The target is V-type ATP synthase subunit F from bacteria, shown here as a sequence that may be only one domain of the protein.

Target sequence: MAYRMVVITDPETATGFRLAGVEVREADSPQAAFEHLRALLPLDYGLVAVNEDLLKGTEEERARLLRDRDLPIVVPFPAAKAEMETGEAYIARLVKEHIGFYVKLR

Starting nanobody, the first parent sequence, numbered straight along the chain: QVQLQESGGGLVQPGGSLRLSCAASGSVSTIKTMGWYRQPPGKQREWVATINTGGTTVYADSVKGRFAISRDNAKNTVYLQMNDLKPEDTAVYYCNADTEREMSWGQGTQVTVSS

Structure prediction before any mutation:
């Protein structure tokens, strides 16, 4: 499985994921986060984890954007929870909870 | 259908500047975003910058602070101002337009940054 994964989150939270070797896109508004998600669609991403605060207000637009697509899987996460765990451990849990054991992170 | 035509590529020395243009035609009223992707030699295509109809811009980390995306709605044209160019910026640059139904791509314009 050669799918990529990426985290979309605020600058403060981004540091922990980057230190764990996880690709990050920084967004300071739900609009910026939505545009990062749109920009990923032509590329081979399988999992996009998004700070849940950055998903507010774009639910309908996001549903339309992702309709008729199997990938990427968009998974919200709470920033406080990510700060309490290592980025690597948190990503492994997200994969187990939402994609299952078929997707391997590199 | 949306058709895209890029221009402005070329050869430039490190530290130099170029401005890419992408003119859209056809069903331009359906466009939600326009942006730039690039394909470096021997590598997969990567995202550079995007601008939506509301003026929201987002950039890849590698170009933030050096590149600026803008648009001219009257001309249905998007620009990528590239400053402080580095050899790593060498790539074919592709314009992209996204509607909610489909994406359109230009043919690409070569940017080469070399001493």
């Amino acid at each position: 499985m050669a799918y990529r994964m990426v985290v979309i989150t605020d600058p403060e939270t981004a540091t922990g994921f980057r230190l764990a070797g996880v690709e990050v896109r920084e967004a300071d508004s739900p609009q910026a986060a939505f545009e990062h998600l749109r920009a990923l669609l032509p590329l081979d991403y399988g999992l996009v984890a998004v700070n849940e605060d950055l998903l507010k207000g774009t639910e309908e637009e996001r549903a339309r954007l992702l309709r008729d697509r199997d990938l990427p899987i968009v998974v919200p996460f709470p920033a406080a929870k990510a700060e309490m765990e290592t980025g690597e451990a948190y990503i492994a849990r997200l994969v187990k909870e939402h994609i299952g054991f078929y997707v391997k992170l590199r | 259908q949306v058709q895209l035509q890029e221009s402005g590529g070329g050869l430039v020395q490190p530290g130099g500047s170029l401005r890419l243009s992408c003119a859209a035609s056809g069903s331009v009223s359906t466009i939600k975003t326009m942006g730039w992707y690039r394909q470096p030699p021997g590598k997969q295509r990567e995202w550079v910058a995007t601008i939506n109809t509301g003026g929201t811009t987002v950039y890849a980390d590698s170009v933030k602070g050096r590149f600026a995306i803008s648009r001219d709605n009257a001309k249905n044209t998007v620009y990528l101002q590239m400053n402080d160019l580095k050899p790593e910026d060498t790539a074919v640059y592709y314009c992209n337009a996204d509607t909610e139904r489909e994406m359109s791509w230009g043919q690409g314009t070569q940017v080469t940054v070399s001493s």

Every structure and every binding result in this talk was computed; none of it was measured at the bench.

We began in the binder's second CDR loop with the swap V58T. In the parent sequence, Val58 packed against Ala32, Glu35 and His36 of the target. V58T appeared to impair predicted binding to the target, and by a large margin, so valine stayed. The modelled Thr58 kept only its contact with Glu35. Nearby, the binder's Asn52 stopped packing on Glu35, while its Asn96 picked up a contact with Pro42. The likely reason is polarity: threonine is close to valine in size, but its hydroxyl is less at home against a surface like Ala32.

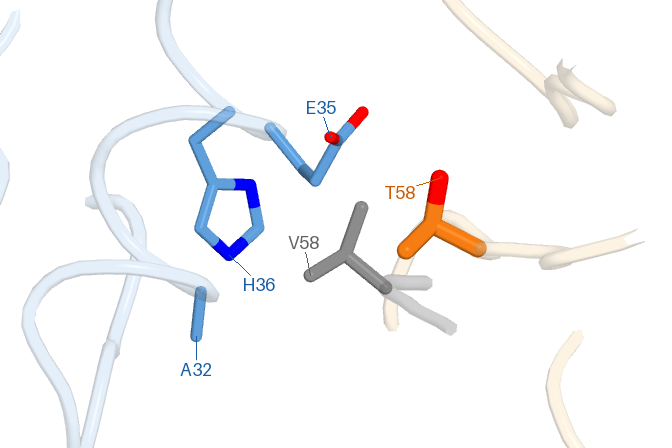
Close-up of V58T with target residues Ala32, Glu35 and His36; the old side chain is gray, the new one orange and the target's residues blue. Throughout, dashed lines are the polar contacts of just the one model drawn; the text counts only contacts that most of the models share.

Next door, still in CDR2, came Y59M. Tyr59 had only a glancing contact with the target's His36. The Y59M variant's predicted binding to the target paralleled that of the parent sequence, and tyrosine was retained. Met59 made the same glancing contact with His36. With so little touching the target before or after, there was presumably not much for this swap to change.

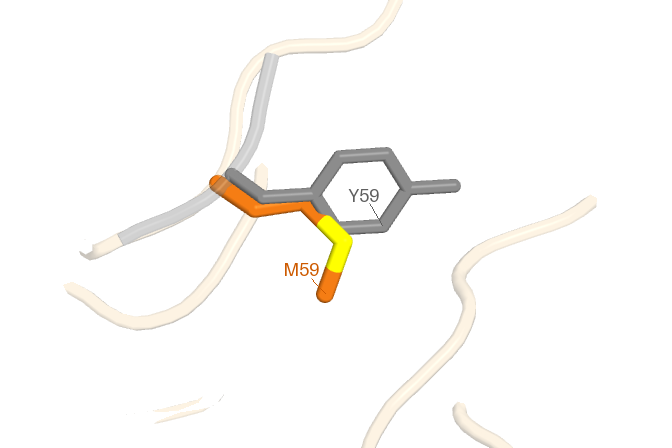
Close-up of Y59M; no target residue is close enough to be drawn.

We then returned to position 58 with V58F, offering a large aromatic ring where Val58 had packed on Ala32, Glu35 and His36. Under the V58F variant, interaction with the target was predicted to be disfavoured, a plain loss, and the parent sequence was unchanged. Phe58 still packed on Ala32 and Glu35 but no longer on His36, and the binder's Asn52 lost both its hydrogen bond to Glu35 and its packing there. The ring was probably too bulky for the space that valine had filled.

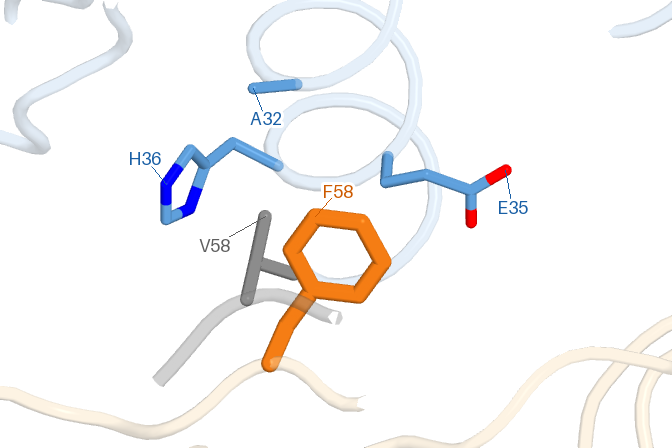
Close-up of V58F with target residues Ala32, Glu35 and His36.

From there we moved to the first CDR loop and the swap T33Q. Thr33 packed on the target's Arg38. T33Q appeared to impair predicted binding to the target, again plainly, so threonine remained. This one was harder to read, because Gln33 still packed on Arg38, and the binder's Lys64 even gained a salt bridge with the target's Glu26. Glutamine is longer than threonine, which may have cost something, but the contacts themselves did not explain the loss.

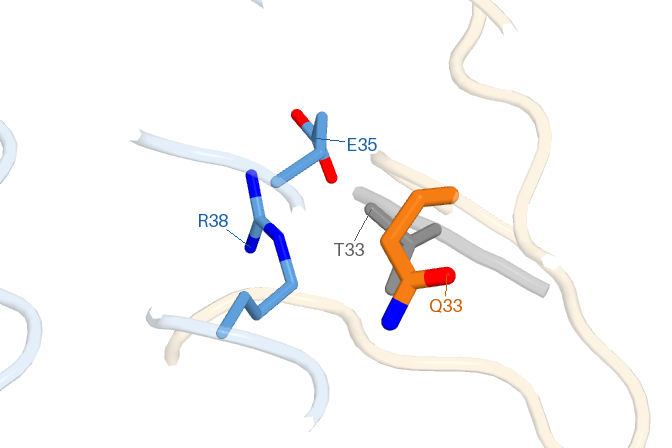
Close-up of T33Q with target residues Glu35 and Arg38.

The same position was tried with T33L, which replaced the small polar side chain against Arg38 with a greasy one. The T33L variant's predicted binding to the target underperformed the parent sequence by a wide gap, and Thr33 was kept. The model did not settle on a placement we could trust, so there were no new contacts to interpret. A plausible reading is that leucine, which cannot form hydrogen bonds through its side chain, suited the charged neighbourhood of Arg38 and Glu35 poorly.

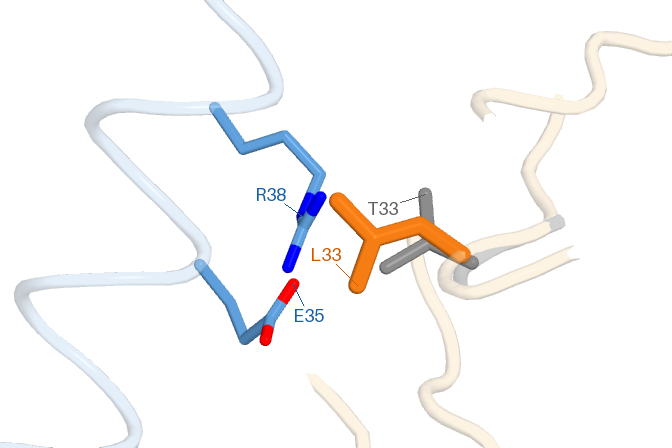
Close-up of T33L, with the variant laid onto the earlier design's pose, and target residues Glu35 and Arg38.

Back in CDR2, the next swap was N52R. Asn52 hydrogen-bonded to the target's Glu35 and packed on it, and arginine brought a positive charge to that acidic residue. Under the N52R variant, interaction with the target was predicted to be strongly disfavoured, and asparagine stayed in the parent sequence. Arg52 did form a salt bridge with Glu35. The whole pose shifted, however, and three of the binder's contacts disappeared: Thr33 with Arg38, Trp47 with Arg25, and Val58 with Ala32. Arginine is much larger than asparagine, and making room for it probably cost more than the new charge pair returned.

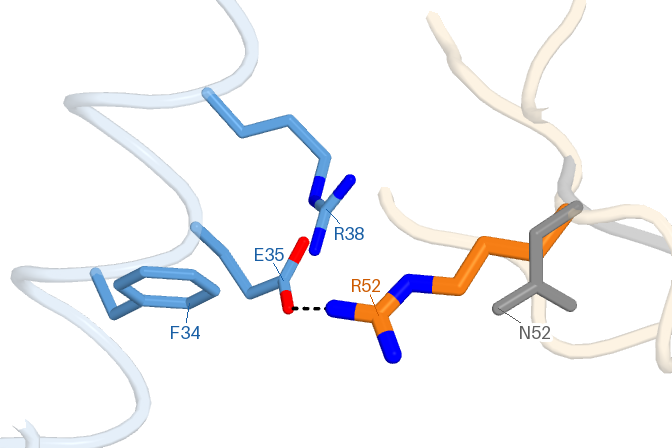
Close-up of N52R, with the old binder laid onto the new pose, and target residues Phe34, Glu35 and Arg38.

T33H came next, a third replacement for the threonine that packed on Arg38. T33H appeared to impair predicted binding to the target severely, so the parent sequence went forward as it was. On paper the contacts had improved: His33 hydrogen-bonded to Glu35 and packed on both Glu35 and Arg38. The contact picture did not account for the drop. Histidine is bulkier than threonine, as glutamine and leucine are, and that may be the common thread at this position.

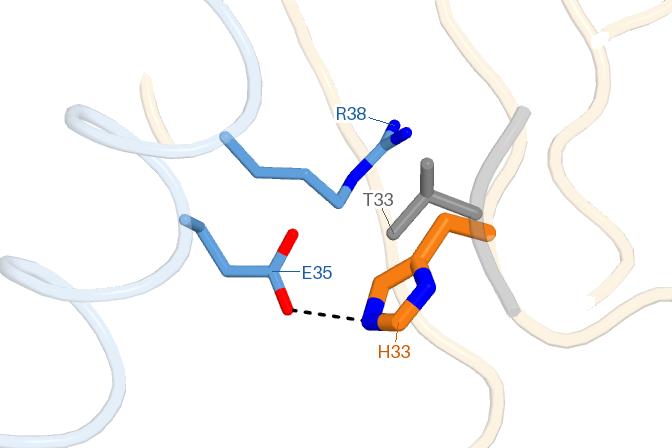
Close-up of T33H with target residues Glu35 and Arg38.

N52H then put a ring in place of the asparagine that bonded to and packed on Glu35. The N52H variant's predicted binding to the target fell far short of the parent sequence, and Asn52 was retained. His52 packed on Arg38 instead, leaving Glu35 without its former partner. The binder's Tyr37 gained packing on Ala39, while Val58 lost Ala32. The loss of that polar contact with Glu35 probably mattered, and the gain elsewhere did not make up for it.

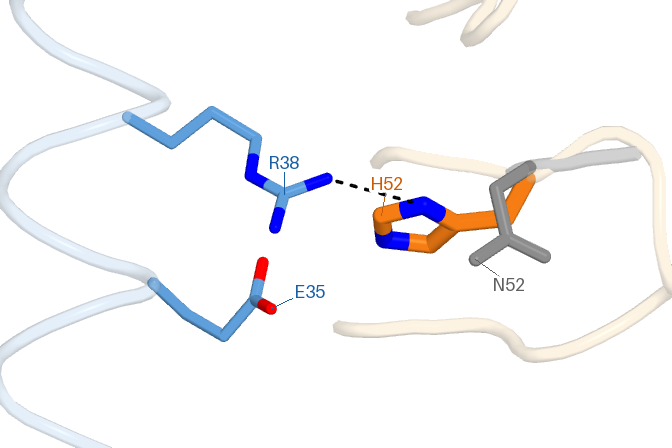
Close-up of N52H, with the old binder laid onto the new pose, and target residues Glu35 and Arg38.

A subtler change followed, T56S, also in CDR2. Thr56 lightly touched Gln31, Ala32 and Glu35 of the target, and serine removed just one methyl group. Under the T56S variant, interaction with the target was predicted to be disfavoured, a plain step down, and threonine stayed. Ser56 held no steady contact with the target. Around it, Asn52 lost both its hydrogen bond and its packing on Glu35, and Val58 lost Ala32, although Asn96 gained Pro42. The smaller side chain may simply have been too short to keep Thr56's light contacts.

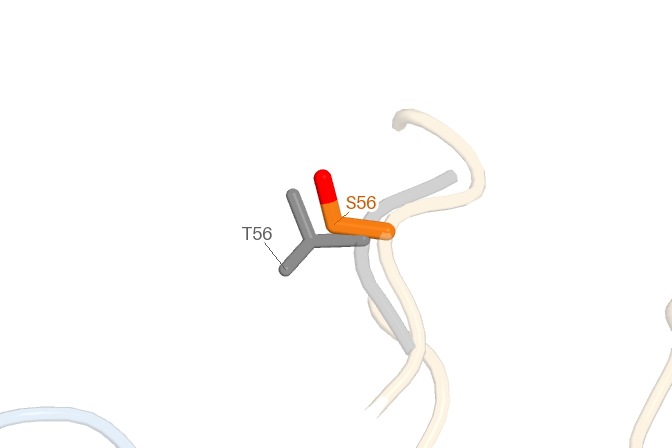
Close-up of T56S, with the old binder laid onto the new pose; no target residue is close enough to be drawn.

The same threonine, with its light touches on Gln31, Ala32 and Glu35, was then swapped for an acid in T56D. T56D appeared to impair predicted binding to the target by a large margin, so the parent sequence again stood. Asp56 made no steady contact, the pose shifted, and the binder lost the same Asn52 contacts with Glu35 and the same Val58 contact with Ala32. Here charge offered a likely reason: an aspartate near the target's Glu35 sets two negative charges against each other.

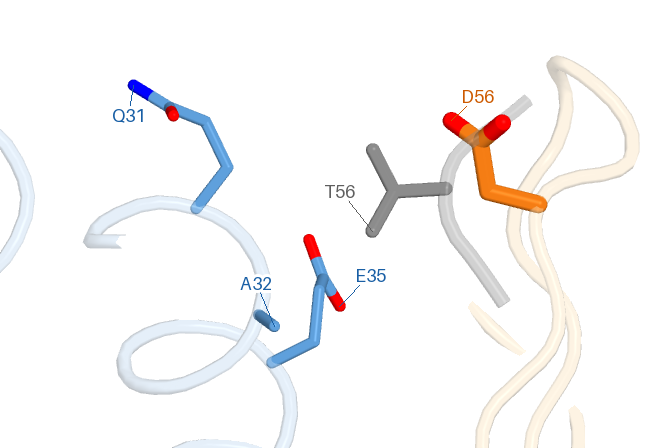
Close-up of T56D with target residues Gln31, Ala32 and Glu35.

Position 50, at the other end of CDR2, came up next with T50I. Thr50 lightly touched Glu35 and Ala39. The T50I variant's predicted binding to the target was far below that of the parent sequence, and threonine was kept. The model gave no dependable placement for this variant, so we had no contacts to compare. Isoleucine is larger than threonine and lacks its hydroxyl, and either difference could have hurt beside Glu35.

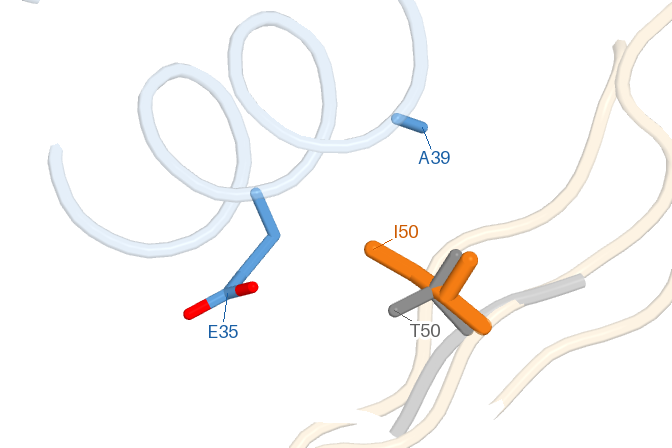
Close-up of T50I with target residues Glu35 and Ala39.

In CDR1, K32W replaced a lysine that only brushed the target's Arg38. Under the K32W variant, interaction with the target was predicted to be heavily disfavoured, and lysine remained. Yet Trp32 packed on Arg38, a fuller contact than before, and the swap had also removed a positive charge from beside a positive residue. Neither point fits the result, so the contacts left this one unexplained.

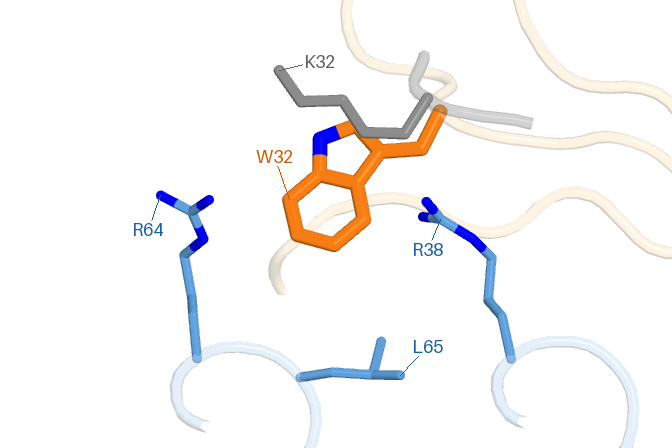
Close-up of K32W with target residues Arg38, Arg64 and Leu65.

We turned to the third CDR loop with E100D, a swap that kept the negative charge and shortened the side chain. Glu100 had only a slight contact with the target's Arg64. E100D appeared to improve predicted binding to the target, a plain gain, and Asp100 became part of the parent sequence from here on. The new aspartate formed a salt bridge with Arg38. That pairing of opposite charges is the likely reason, with the shorter acid seemingly the better fit.

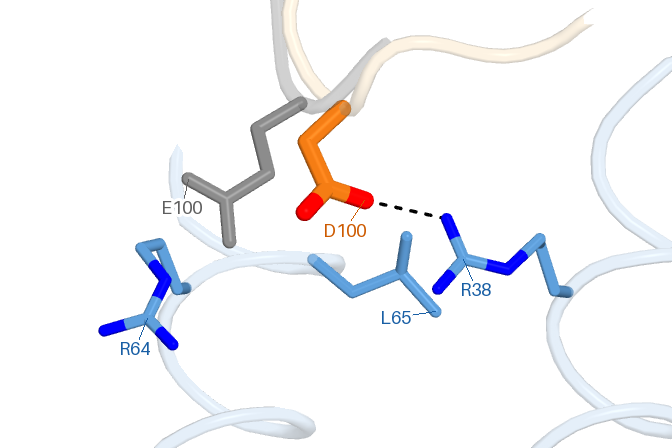
Close-up of E100D with target residues Arg38, Arg64 and Leu65.

With Asp100 in place, we revisited position 59 through Y59D. Tyr59 still made only its glancing contact with His36. The Y59D variant's predicted binding to the target underperformed the parent sequence, plainly though not drastically, and tyrosine was retained. Asp59 touched His36 just as lightly, so the contacts did not explain the loss. One possibility is that a charged side chain was less welcome here than tyrosine or the uncharged methionine tried earlier.

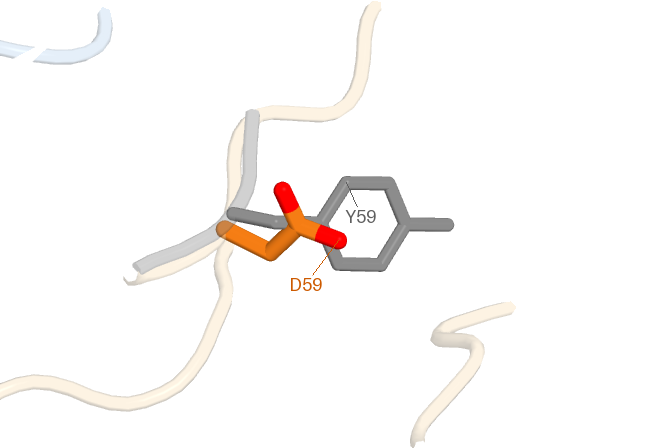
Close-up of Y59D; no target residue is close enough to be drawn.

Position 50 then returned with T50S, which trimmed a methyl group from the threonine that lightly touched Glu35 and Ala39. Under the T50S variant, interaction with the target was predicted to be favoured, again a plain gain, and Ser50 joined Asp100 in the parent sequence. Ser50 itself touched only Ala39, and lightly. The visible change was at the binder's Thr33, which now hydrogen-bonded to both Glu35 and Arg38 and packed on Glu35. The smaller serine may have eased the fit enough for Thr33 to make those contacts.

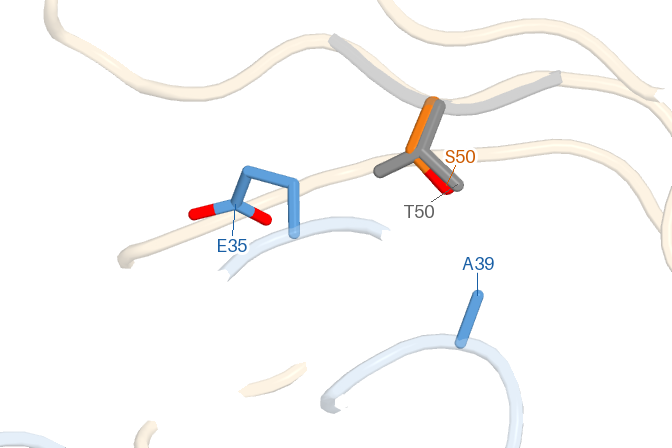
Close-up of T50S with target residues Glu35 and Ala39.

We went back to Val58, which packed on Ala32, Glu35 and His36, and cut it down with V58A. V58A appeared to impair predicted binding to the target by a large margin, so valine held its place. The model found no reliable pose, leaving no new contacts to describe. Alanine is nonpolar like valine but smaller, and it probably could not fill the same space.

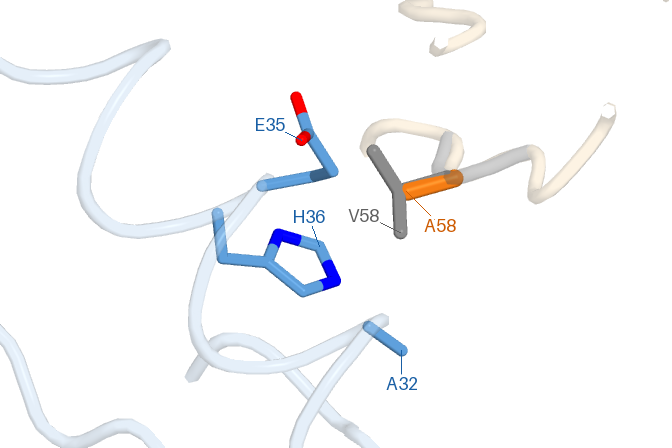
Close-up of V58A, with the variant laid onto the earlier design's pose, and target residues Ala32, Glu35 and His36.

D98Y came next, in CDR3. Asp98 packed on the target's Arg38 and formed a salt bridge with it. The D98Y variant's predicted binding to the target was far weaker than that of the parent sequence, and aspartate stayed. Once more the model offered no placement worth trusting. Tyrosine carries no negative charge to pair with Arg38, which is the simplest explanation for the drop.

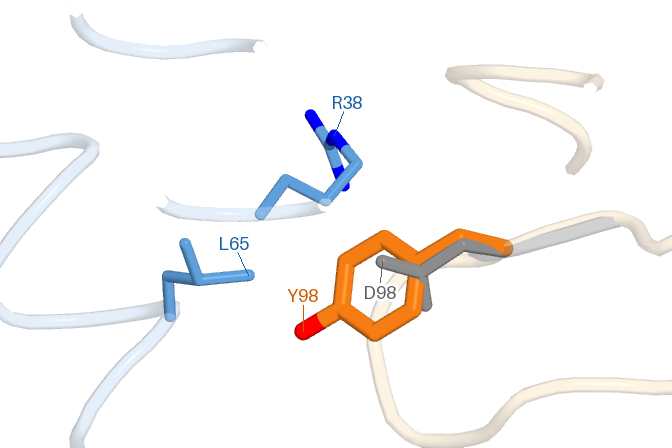
Close-up of D98Y, with the variant laid onto the earlier design's pose, and target residues Arg38 and Leu65.

The last swap was R101V, also in CDR3. Arg101 sat close to the target's Arg67, positive charge facing positive charge. Under the R101V variant, interaction with the target was predicted to be essentially unaffected, and arginine was left in the parent sequence. Val101 made no steady contact with the target. Removing the like charge brought no visible benefit, so the repulsion was probably weak to begin with.

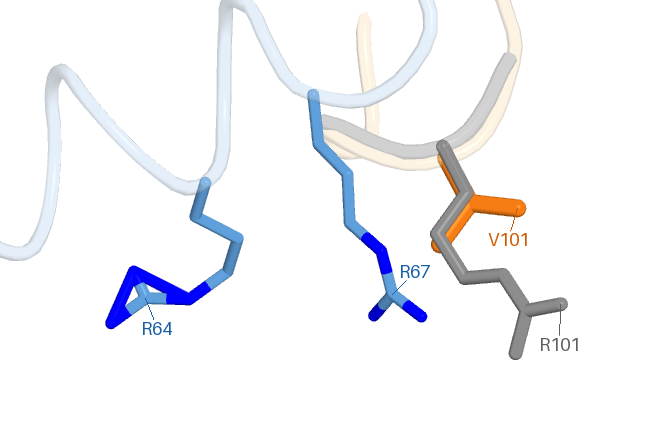
Close-up of R101V with target residues Arg64 and Arg67.

The overall best was therefore the starting nanobody carrying E100D + T50S, predicted to bind far better than the start.

Final sequence: QVQLQESGGGLVQPGGSLRLSCAASGSVSTIKTMGWYRQPPGKQREWVASINTGGTTVYADSVKGRFAISRDNAKNTVYLQMNDLKPEDTAVYYCNADTDREMSWGQGTQVTVSS

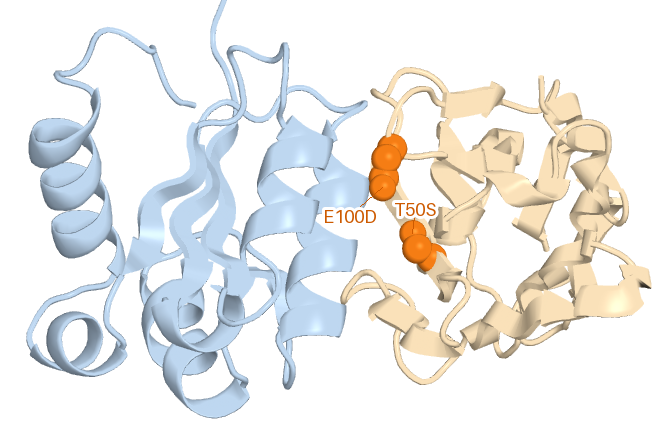
The whole final complex, with the target in pale blue, the binder in pale orange and the side chains that differ from the start as orange spheres.

So what does this target want from a binder? The predictions center on two neighbouring charged residues of the target, Glu35 and Arg38. Arg38 favors acids in CDR3. Asp98 and Asp100 both paired with it in the final model, and at position 100 the shorter aspartate was favored over glutamate. Replacing Asp98 with tyrosine was costly.

Around Glu35, the predictions favor small or modest polar side chains. Asn52 outdid both arginine and histidine, even though arginine made a salt bridge. Thr33 outdid glutamine, leucine and histidine, and position 50 favored serine over threonine, and threonine over isoleucine. An added contact was no guarantee of a better prediction, as T33H showed.

Beside Ala32 and His36, position 58 calls for a medium-sized nonpolar side chain: valine was favored over the smaller alanine, the bulkier phenylalanine and the more polar threonine. At position 56, threonine was favored over serine, and especially over aspartate, so an acid facing Glu35 is best avoided.

Some positions gave less guidance. Position 59 tolerated methionine but not aspartate, position 101 seemed indifferent to losing its charge, and Lys32 is best kept, though we could not say why. Other parts of the final interface were never varied: Tyr37, Met103 and Trp105 against Pro42, Trp47 against His36 and Ala39, and Asp61 paired with Arg18. They look useful in the model, but these trials did not test them.